Substitutions in a nanobody against an Actinopolymorpha PKD domain-containing protein

Target, a PKD domain-containing protein from Actinopolymorpha (possibly a single domain of it): MKRRTTVLCAITTMFTCVALEPAGDCAELVCIGDDSDVVTTADIGEELRRDWEVWVPKQRASLQPVNGKTLVDLPTYFDSGQPQRMPATSVRVFDTEVILTAEGEWEWTFEPGVKRNFDVPGSKYDDPNPQVAYTYETAGPRVVELTTTWWGRFRVGGFGPYDIENPATQGPQRLDLQVVESGPVLGR

Starting nanobody, with residues numbered sequentially along the chain: EVQLVESGGGLVQPGGSLRLSCAASGRTDDIHPMGWFRQAPGKGRELVASIGKTGILKYYPDSVEGRFTISRDNAKRMVYLQMNSLRAEDTAVYYCAAIRRGSYFGDYDYWGQGTQVTVSS

The two are predicted to dock like this:
């Protein structure tokens, strides 16, 4: 690990790492290893920025009705299969415990030219207040796409939360759907 | 295209240790995020460790935290799982897996054939 210079900031750090050269502005420090190896919260954030996306909840999108067919003028319901929030997750960065959290944002493409953004993950078909619904007005095959964006934060050593600079983007996950006409009109 | 080959499985007594290795081969210049999974008979696959591309970011579920350590050597294209303080419930087939560039997050696209770990008195 590269040697880093530390300015002692008594208010924000209970642990002192000796610096060989003057550092810039005060930074929150996490000391790891023995021979003056020092990791800042900025170093942790940079490593998370590169790789944290592997740990976010994955898409398991589905729609109701589950047979992949819906009727013209009947609402179809969509579920990302993801939670509202990534639950607090403990990971190791530079062998130091870091707590990750994240909040989701969902973009559905229901048909060509129709994209809508949601701050909710969708819901199962038995939810009395479905979160994500769309009604098709014409028959034909459709490919529905889901893109999920996770906005992450981390905490380390009692410090934080800090934003992870890049979001974790998933998808698009694609679902095939057949929109079919209603049956013949009865009484005619 | 990436091929993964696990090694290092075997029979060990409770409290013992094993080190699993995963060799990556095939035509690839990319370093992938990697994971170790296990599957006991009649159960689904369970993630037991994952590691980012640089080897610095790692994850462990509670069931193995403090006992298992994942590491990698990117020059040799190797990923390792050091398993200490083994328990009978750690008995499973262990699989190495990798995420292909451009795949869905959390979806592992390349899998090894697996190596058996048996923890028994």
């Amino acid at each position: 690990m590269k040697r880093r210079t530390t300015v002692l900031c008594a208010i924000t750090t209970m642990f002192t790492c000796v610096a060989l050269e003057p550092a810039g502005d005060c930074a929150e420090l996490v000391c790891i290893g023995d021979d003056s190896d020092v990791v800042t919260t900025a170093d942790i954030g940079e490593e998370l920025r590169r790789d944290w996306e592997v740990w976010v909840p994955k898409q398991r999108a589905s729609l109701q009705p589950v047979n992949g067919k819906t009727l013209v003028d009947l609402p179809t319901y969509f579920d990302s299969g993801q939670p509202q929030r990534m639950p607090a997750t403990s990971v190791r960065v530079f062998d130091t415990e870091v707590i990750l959290t994240a909040e989701g944002e969902w973009e559905w493409t229901f048909e060509p030219g129709v994209k809508r953004n949601f701050d909710v993950p969708g819901s199962k078909y038995d939810d009395p207040n479905p979160q994500v619904a769309y009604t098709y007005e014409t028959a034909g095959p459709r490919v529905v796409e889901l893109t999920t964006t996770w906005w992450g934060r981390f905490r380390v050593g009692g410090f934080g939360p800090y934003d992870i600079e890049n979001p974790a983007t998933q998808g698009p996950q694609r679902l095939d759907l057949q929109v079919v006409e209603s049956g013949p009109v009865l009484g005619r | 295209e990436v091929q993964l080959v696990e090694s290092g499985g075997g029979l060990v007594q409770p409290g013992g240790s094993l080190r699993l290795s995963c060799a990556a081969s095939g035509r690839t210049d990319d370093i992938h995020p990697m994971g170790w999974f296990r599957q006991a008979p009649g159960k689904g696959r369970e993630l037991v460790a994952s590691i980012g591309k640089t080897g610095i970011l790692k994850y462990y579920p509670d069931s193995v935290e403090g006992r298992f350590t994942i590491s990698r050597d990117n020059a040799k294209r190797m990923v390792y799982l050091q398993m200490n303080s083994l328990r009978a419930e750690d008995t499973a087939v262990y699989y190495c897996a990798a995420i292909r560039r451009g795949s869905y997050f959390g979806d592992y696209d390349y899998w090894g054939q697996g190596t058996q770990v048996t923890v028994s008195s």

All structures and binding effects described here are computational predictions, not laboratory measurements.

The first candidate carries G52E+T54I+I56L in CDR2. In the starting nanobody, Gly52 grazes target Asp51, Thr54 hydrogen-bonds to target Glu47, and Ile56 lies against target Glu47, Val93 and Phe94, pairing backbones with the last. Computed binding goes down sharply, and the starting design remains the current lead. The complex cannot be modelled reliably. A new carboxylate beside Asp51 and the removal of the threonine hydroxyl are both plausible causes.

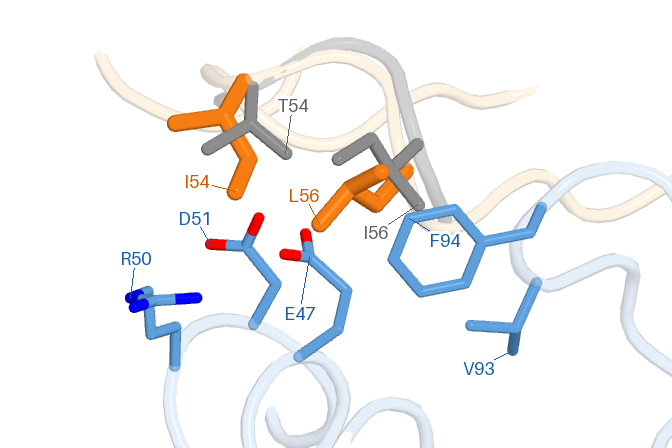
T54I and I56L near target Glu47, Asp51, Val93 and Phe94, with old side chains in gray, new ones in orange and target residues in blue. These views use one predicted model apiece and draw its polar contacts as dashes; a bond that most other predictions lack is treated as absent in the text.

Next comes I51W+Y59E+F105H. Binder Ile51 has no consistent contact, Tyr59 rests on target Trp55, Thr89 and Val91, and Phe105 brushes target Lys58 and Gln170. This candidate is predicted to bind far more weakly, with no dependable pose. Glutamate is a poor chemical match for the largely nonpolar patch under Tyr59, although the bulky tryptophan could also disturb the nanobody's own fold.

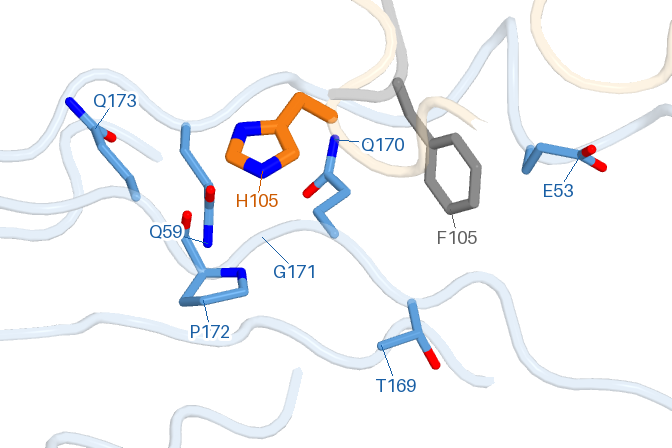
F105H with target Glu53, Gln59 and Gln170 to Gln173.

K53N+L57V+G106S alters binder Lys53, which touches target Asp51 and forms a backbone hydrogen bond to it; Leu57, which sits among target Leu48, Asp51, Trp55 and Val91; and Gly106, which just reaches target Val54. Predicted affinity decreases greatly, and the binding position becomes uncertain. The set removes a positive charge near an aspartate and shortens a well-surrounded hydrophobic side chain, and either could matter.

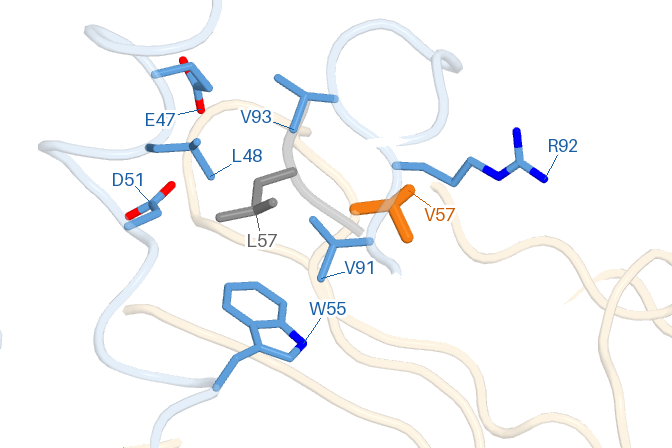
L57V among target Leu48, Asp51, Trp55, Val91 and Val93.

G52R+I99R+Y104K introduces basic residues. Binder Gly52 lies at the edge of target Asp51, and Ile99 in CDR3 contacts target Val54. Tyr104 stretches along target Gly171, Pro172 and Gln173, hydrogen-bonding to the backbone of the latter two. The combination is expected to reduce affinity severely and yields no credible complex. Although the nearby target helix carries several acidic residues, added positive charge apparently cannot offset the added bulk or the lost nonpolar contact.

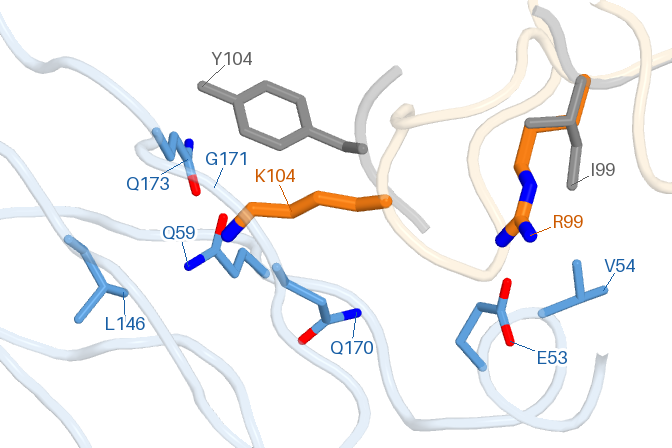
I99R and Y104K with target Glu53, Val54, Gly171 and Gln173.

S50A removes the hydroxyl from a CDR2 serine that rests against target Trp55. Computed binding goes up markedly, and this candidate becomes the current lead. Ala50 keeps the contact with Trp55, while binder Leu57 loses its own and binder Lys58 gives up a salt bridge to target Asp95. The contacts alone do not explain the gain. A likely reason is that a methyl group suits the indole ring better than a hydroxyl, which is costly to bury without a partner.

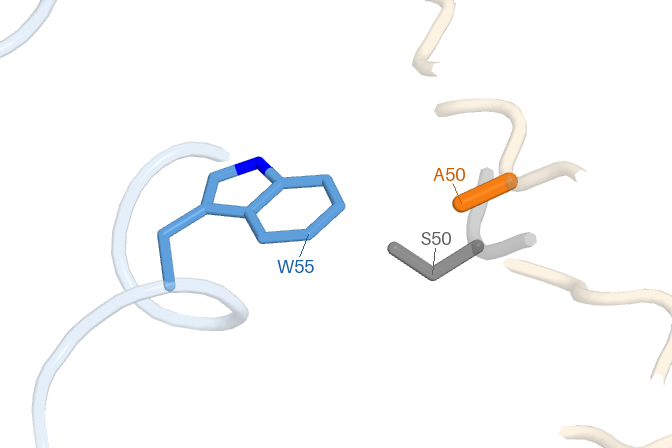
S50A beside target Trp55.

F105D places an acid where binder Phe105 lightly touches target Lys58 and Gln170. The substitution is predicted to be harmful and is not kept. Asp105 only skims Lys58, Gln170 and Gly171 of the target, and binder Asp107 loses its contact and salt bridge with that lysine. The new carboxylate thus seems to disturb an existing ion pair without supplying a replacement.

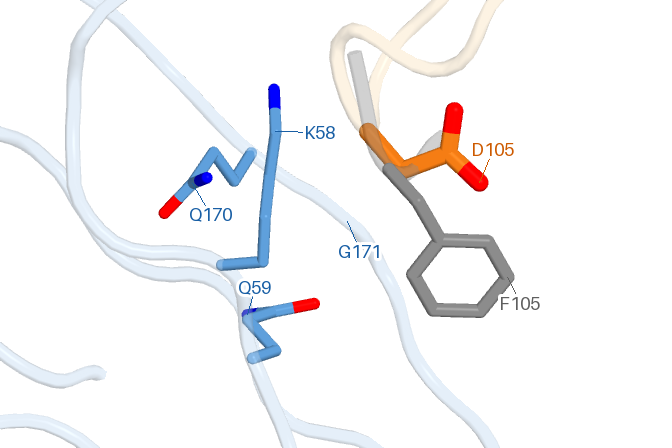
F105D with target Lys58, Gln59, Gln170 and Gly171.

In T54V+Y59R+F105Y, the affected binder residues are Thr54, hydrogen-bonded to target Glu47; Tyr59, lying over target Trp55, Thr89 and Val91; and Phe105, at the fringe of target Lys58 and Gln170. Predicted affinity decreases steeply relative to the current lead, and no trustworthy pose emerges. Valine cannot make the threonine's hydrogen bond, and arginine puts a charge on the Trp55 patch, but their effects cannot be separated.

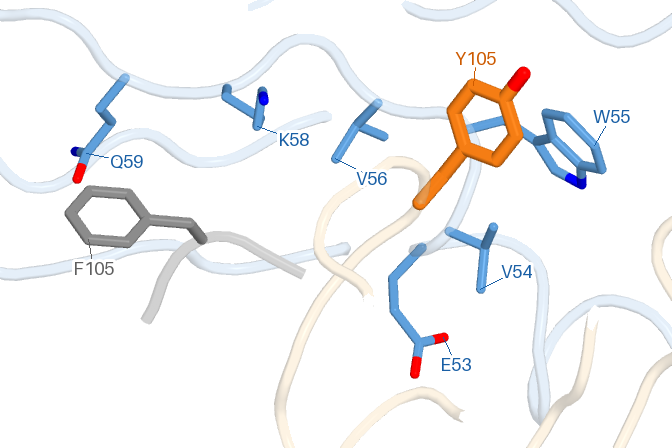
F105Y with target Glu53, Val54, Trp55, Lys58 and Gln59.

I99R is then tested alone, replacing the binder isoleucine that leans on target Val54. The candidate is predicted to bind much more weakly and has no well-defined position on the target. Valine offers a guanidinium group neither an opposite charge nor a side-chain hydrogen bond, so position 99 probably needs a nonpolar residue. This substitution could by itself account for the earlier result with G52R+I99R+Y104K.

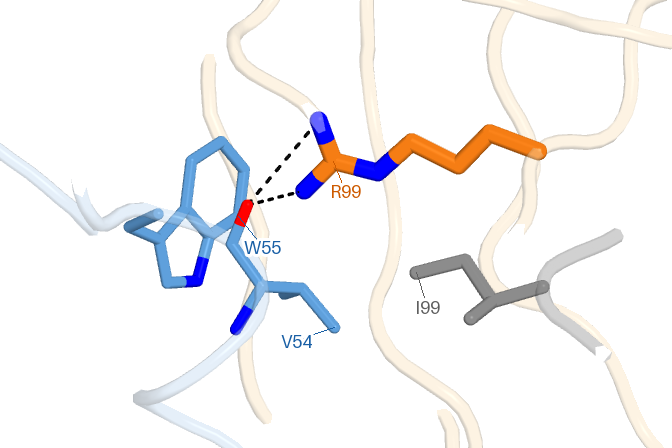
I99R near target Val54 and Trp55.

G52D+Y104V+D107G changes binder Gly52, close to target Asp51; Tyr104, which in the current lead only grazes target Gln170; and Asp107, which forms a salt bridge with target Lys58. Computed binding goes down a long way, leaving the pose unresolved. Losing the salt bridge may contribute, as may crowding at position 52. Acidic and basic replacements of that glycine have both fared poorly, though always alongside other substitutions.

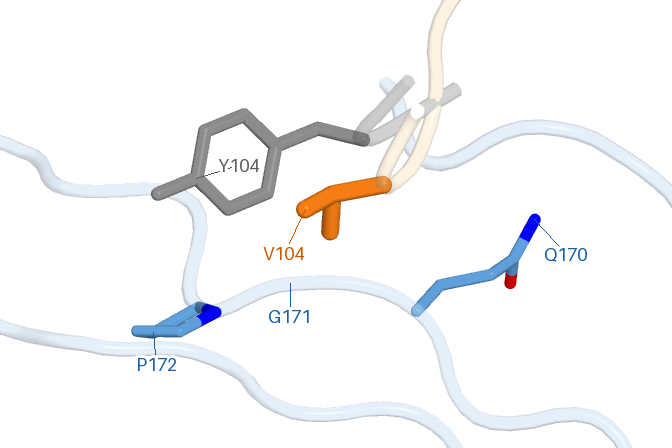
Y104V with target Gln170, Gly171 and Pro172.

Another candidate combines K58W+Y59T+Y108M. Binder Lys58 pairs its backbone with that of target Arg92, Tyr59 covers target Trp55, Thr89 and Val91, and Tyr108 has no stable contact. The set is predicted to be very harmful, and the nanobody is not placed with any certainty. Since tryptophan could in principle keep the backbone bond, the loss of the ring at position 59 is a reasonable suspect, though an unproven one.

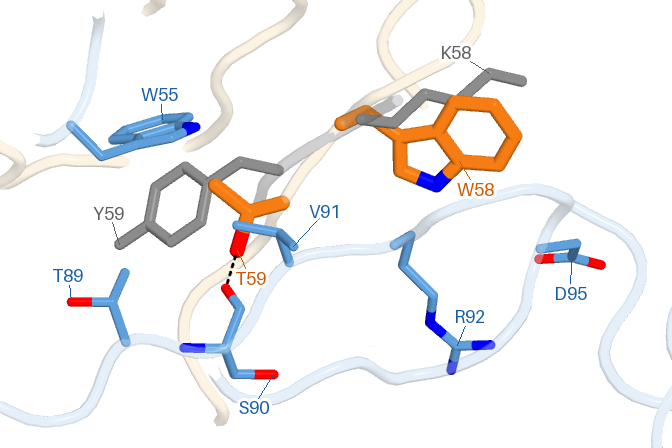
K58W and Y59T with target Trp55, Thr89, Val91, Arg92 and Asp95.

L57V on its own shortens the binder leucine that, in the current lead, contacts target Leu48. It is expected to reduce affinity drastically, and no reliable complex is obtained. Valine is still hydrophobic, so shape is the likelier cause: a shorter side chain that branches next to the backbone may not reach between the target's helix and strand. This substitution may also be enough to explain the result with K53N+L57V+G106S.

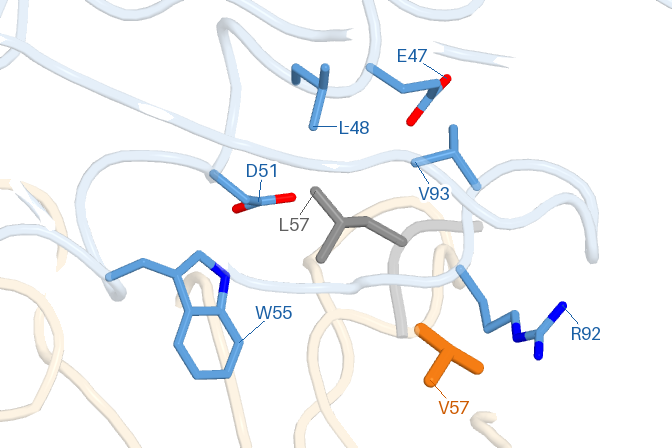
L57V with target Leu48, Asp51, Trp55 and Val93.

I99F puts an aromatic ring in place of the binder isoleucine next to target Val54. Predicted affinity increases, and the current lead now carries S50A+I99F. Phe99 spans target Glu53 as well as Val54, binder Tyr108 comes into contact with Val54, and binder Leu57 regains target Trp55. The broader side chain probably covers more of the helix while preserving the nonpolar character that arginine lacked.

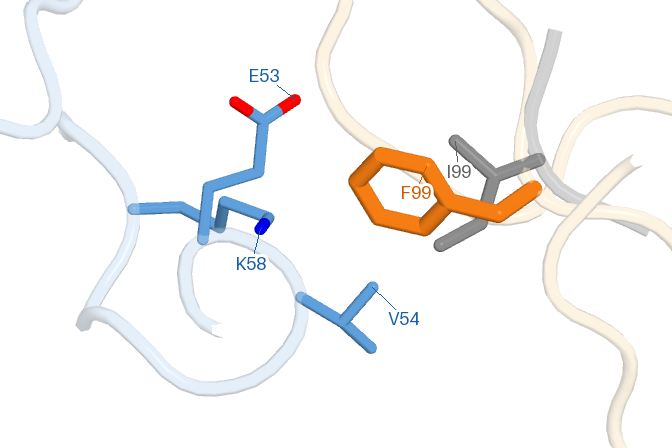
I99F with target Glu53, Val54 and Lys58.

L57Y+K58I+F99V follows. Binder Leu57 is now nestled among target Leu48, Asp51, Trp55 and Val91, Lys58 retains its backbone bond to target Arg92, and Phe99 lies across target Glu53 and Val54. This candidate is predicted to bind far more weakly than the current lead, without a convincing pose. Tyrosine may be too large for the leucine's site, and valine presumably gives up the coverage that phenylalanine provides.

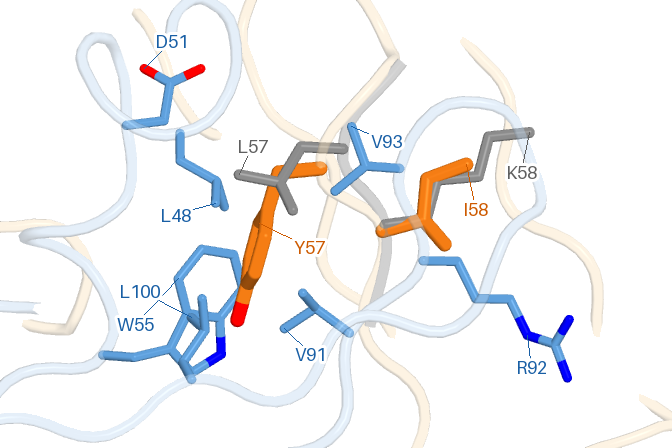
L57Y and K58I with target Leu48, Asp51, Trp55, Val91 and Arg92.

A50P+L57V+Y108N replaces binder Ala50, in light contact with target Trp55; Leu57, in its site between the helix and strand; and Tyr108, which adjoins target Val54. Computed binding goes down heavily, and the arrangement of the complex is again in doubt. L57V had a similar effect alone, so little can be concluded about the other substitutions, although proline might distort the nanobody strand leading into CDR2.

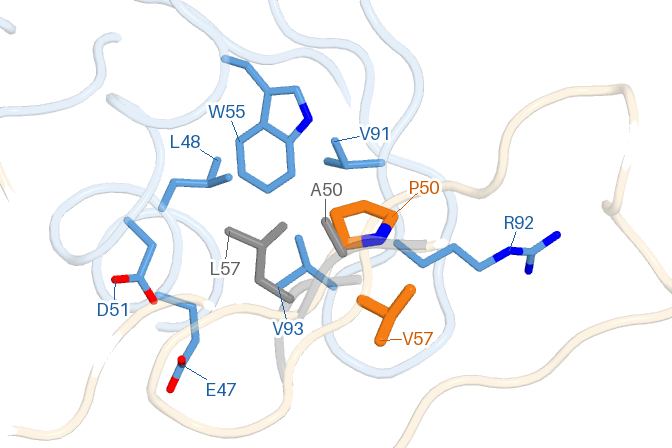
A50P and L57V with target Leu48, Asp51, Trp55 and Val91.

H32N+P33T+Y104G involves CDR1 and CDR3. In the current lead, binder Pro33 touches target Val54, while His32 and Tyr104 make no persistent contact. The combination is expected to enhance affinity and becomes the current lead. Asn32 hydrogen-bonds to the backbone of target Arg50. Thr33 keeps the Val54 contact and bonds to target Asp51 through both backbone and side chain, and Gly104 pairs backbones with target Gly171.

Elsewhere, binder Leu47 meets target Trp55, binder Leu57 trades target Leu48 for Val93, and binder Gly102 forms a backbone hydrogen bond to target Glu53. Binder Lys53 loses its close packing and a salt bridge with target Asp51. Replacing proline frees a backbone NH, and glycine may let CDR3 approach more closely, but no one substitution can be given the credit.

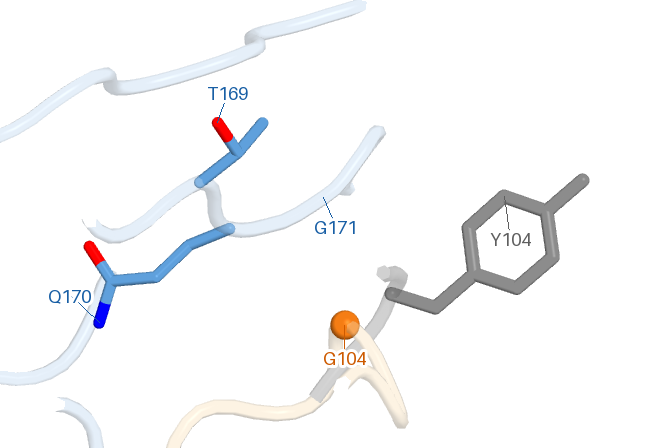
Y104G with target Thr169, Gln170 and Gly171.

T54I alters the binder threonine that hydrogen-bonds to target Glu47 and lies against both Glu47 and Arg50. Predicted affinity decreases, so the substitution is not retained. Ile54 still touches Glu47 but cannot bond to it, and binder Thr33 loses its backbone bond to target Asp51. New contacts from binder Lys53 to target Arg50, and from binder Arg101 to the backbone of target Arg49, appear not to compensate. The hydroxyl probably matters, which also fits the earlier candidates with isoleucine or valine here.

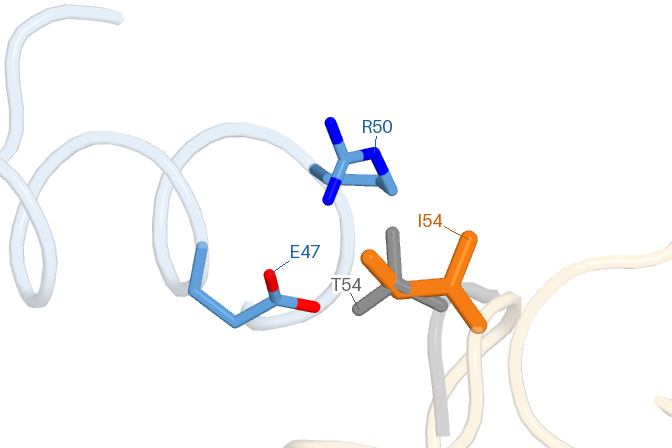
T54I with target Glu47 and Arg50.

The best design overall carries H32N+P33T+S50A+I99F+Y104G. It is predicted to bind much more tightly than the starting nanobody, with a confidently modelled interface.

Final sequence: EVQLVESGGGLVQPGGSLRLSCAASGRTDDINTMGWFRQAPGKGRELVAAIGKTGILKYYPDSVEGRFTISRDNAKRMVYLQMNSLRAEDTAVYYCAAFRRGSGFGDYDYWGQGTQVTVSS

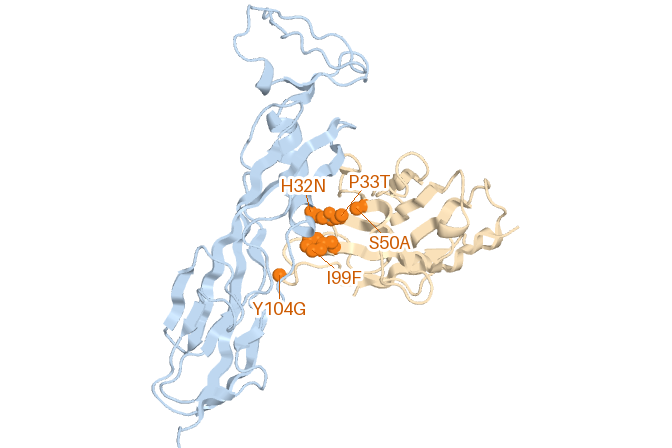
The final complex, with the target in pale blue, the nanobody in pale orange and the side chains that differ from the start as orange spheres.

The predictions favor a binder that covers the target's helical Val54 and Trp55, and the adjacent strand at Val91 and Val93, with well-fitted nonpolar side chains. On the nanobody, this means a small alanine at position 50, leucine at 57 and a large hydrophobic residue, phenylalanine, at 99. Leu47, Tyr59 and Tyr108 complete the cover, while Ile56 and Lys58 pair backbones with target Phe94 and Arg92, although none of these is tested alone.

The polar part of the helix appears to want neutral hydrogen-bond donors: binder Thr54 for target Glu47 and, on the evidence of a combined change, Thr33 for target Asp51 and Asn32 for the backbone of target Arg50. The same change supports glycine at 104, close to target Gly171. The clearest things to avoid are arginine at 99 and valine at 57, followed by isoleucine at 54 and aspartate at 105. Charged replacements of Gly52 and nonaromatic replacements of Tyr59 also look unfavorable, but only as parts of larger sets.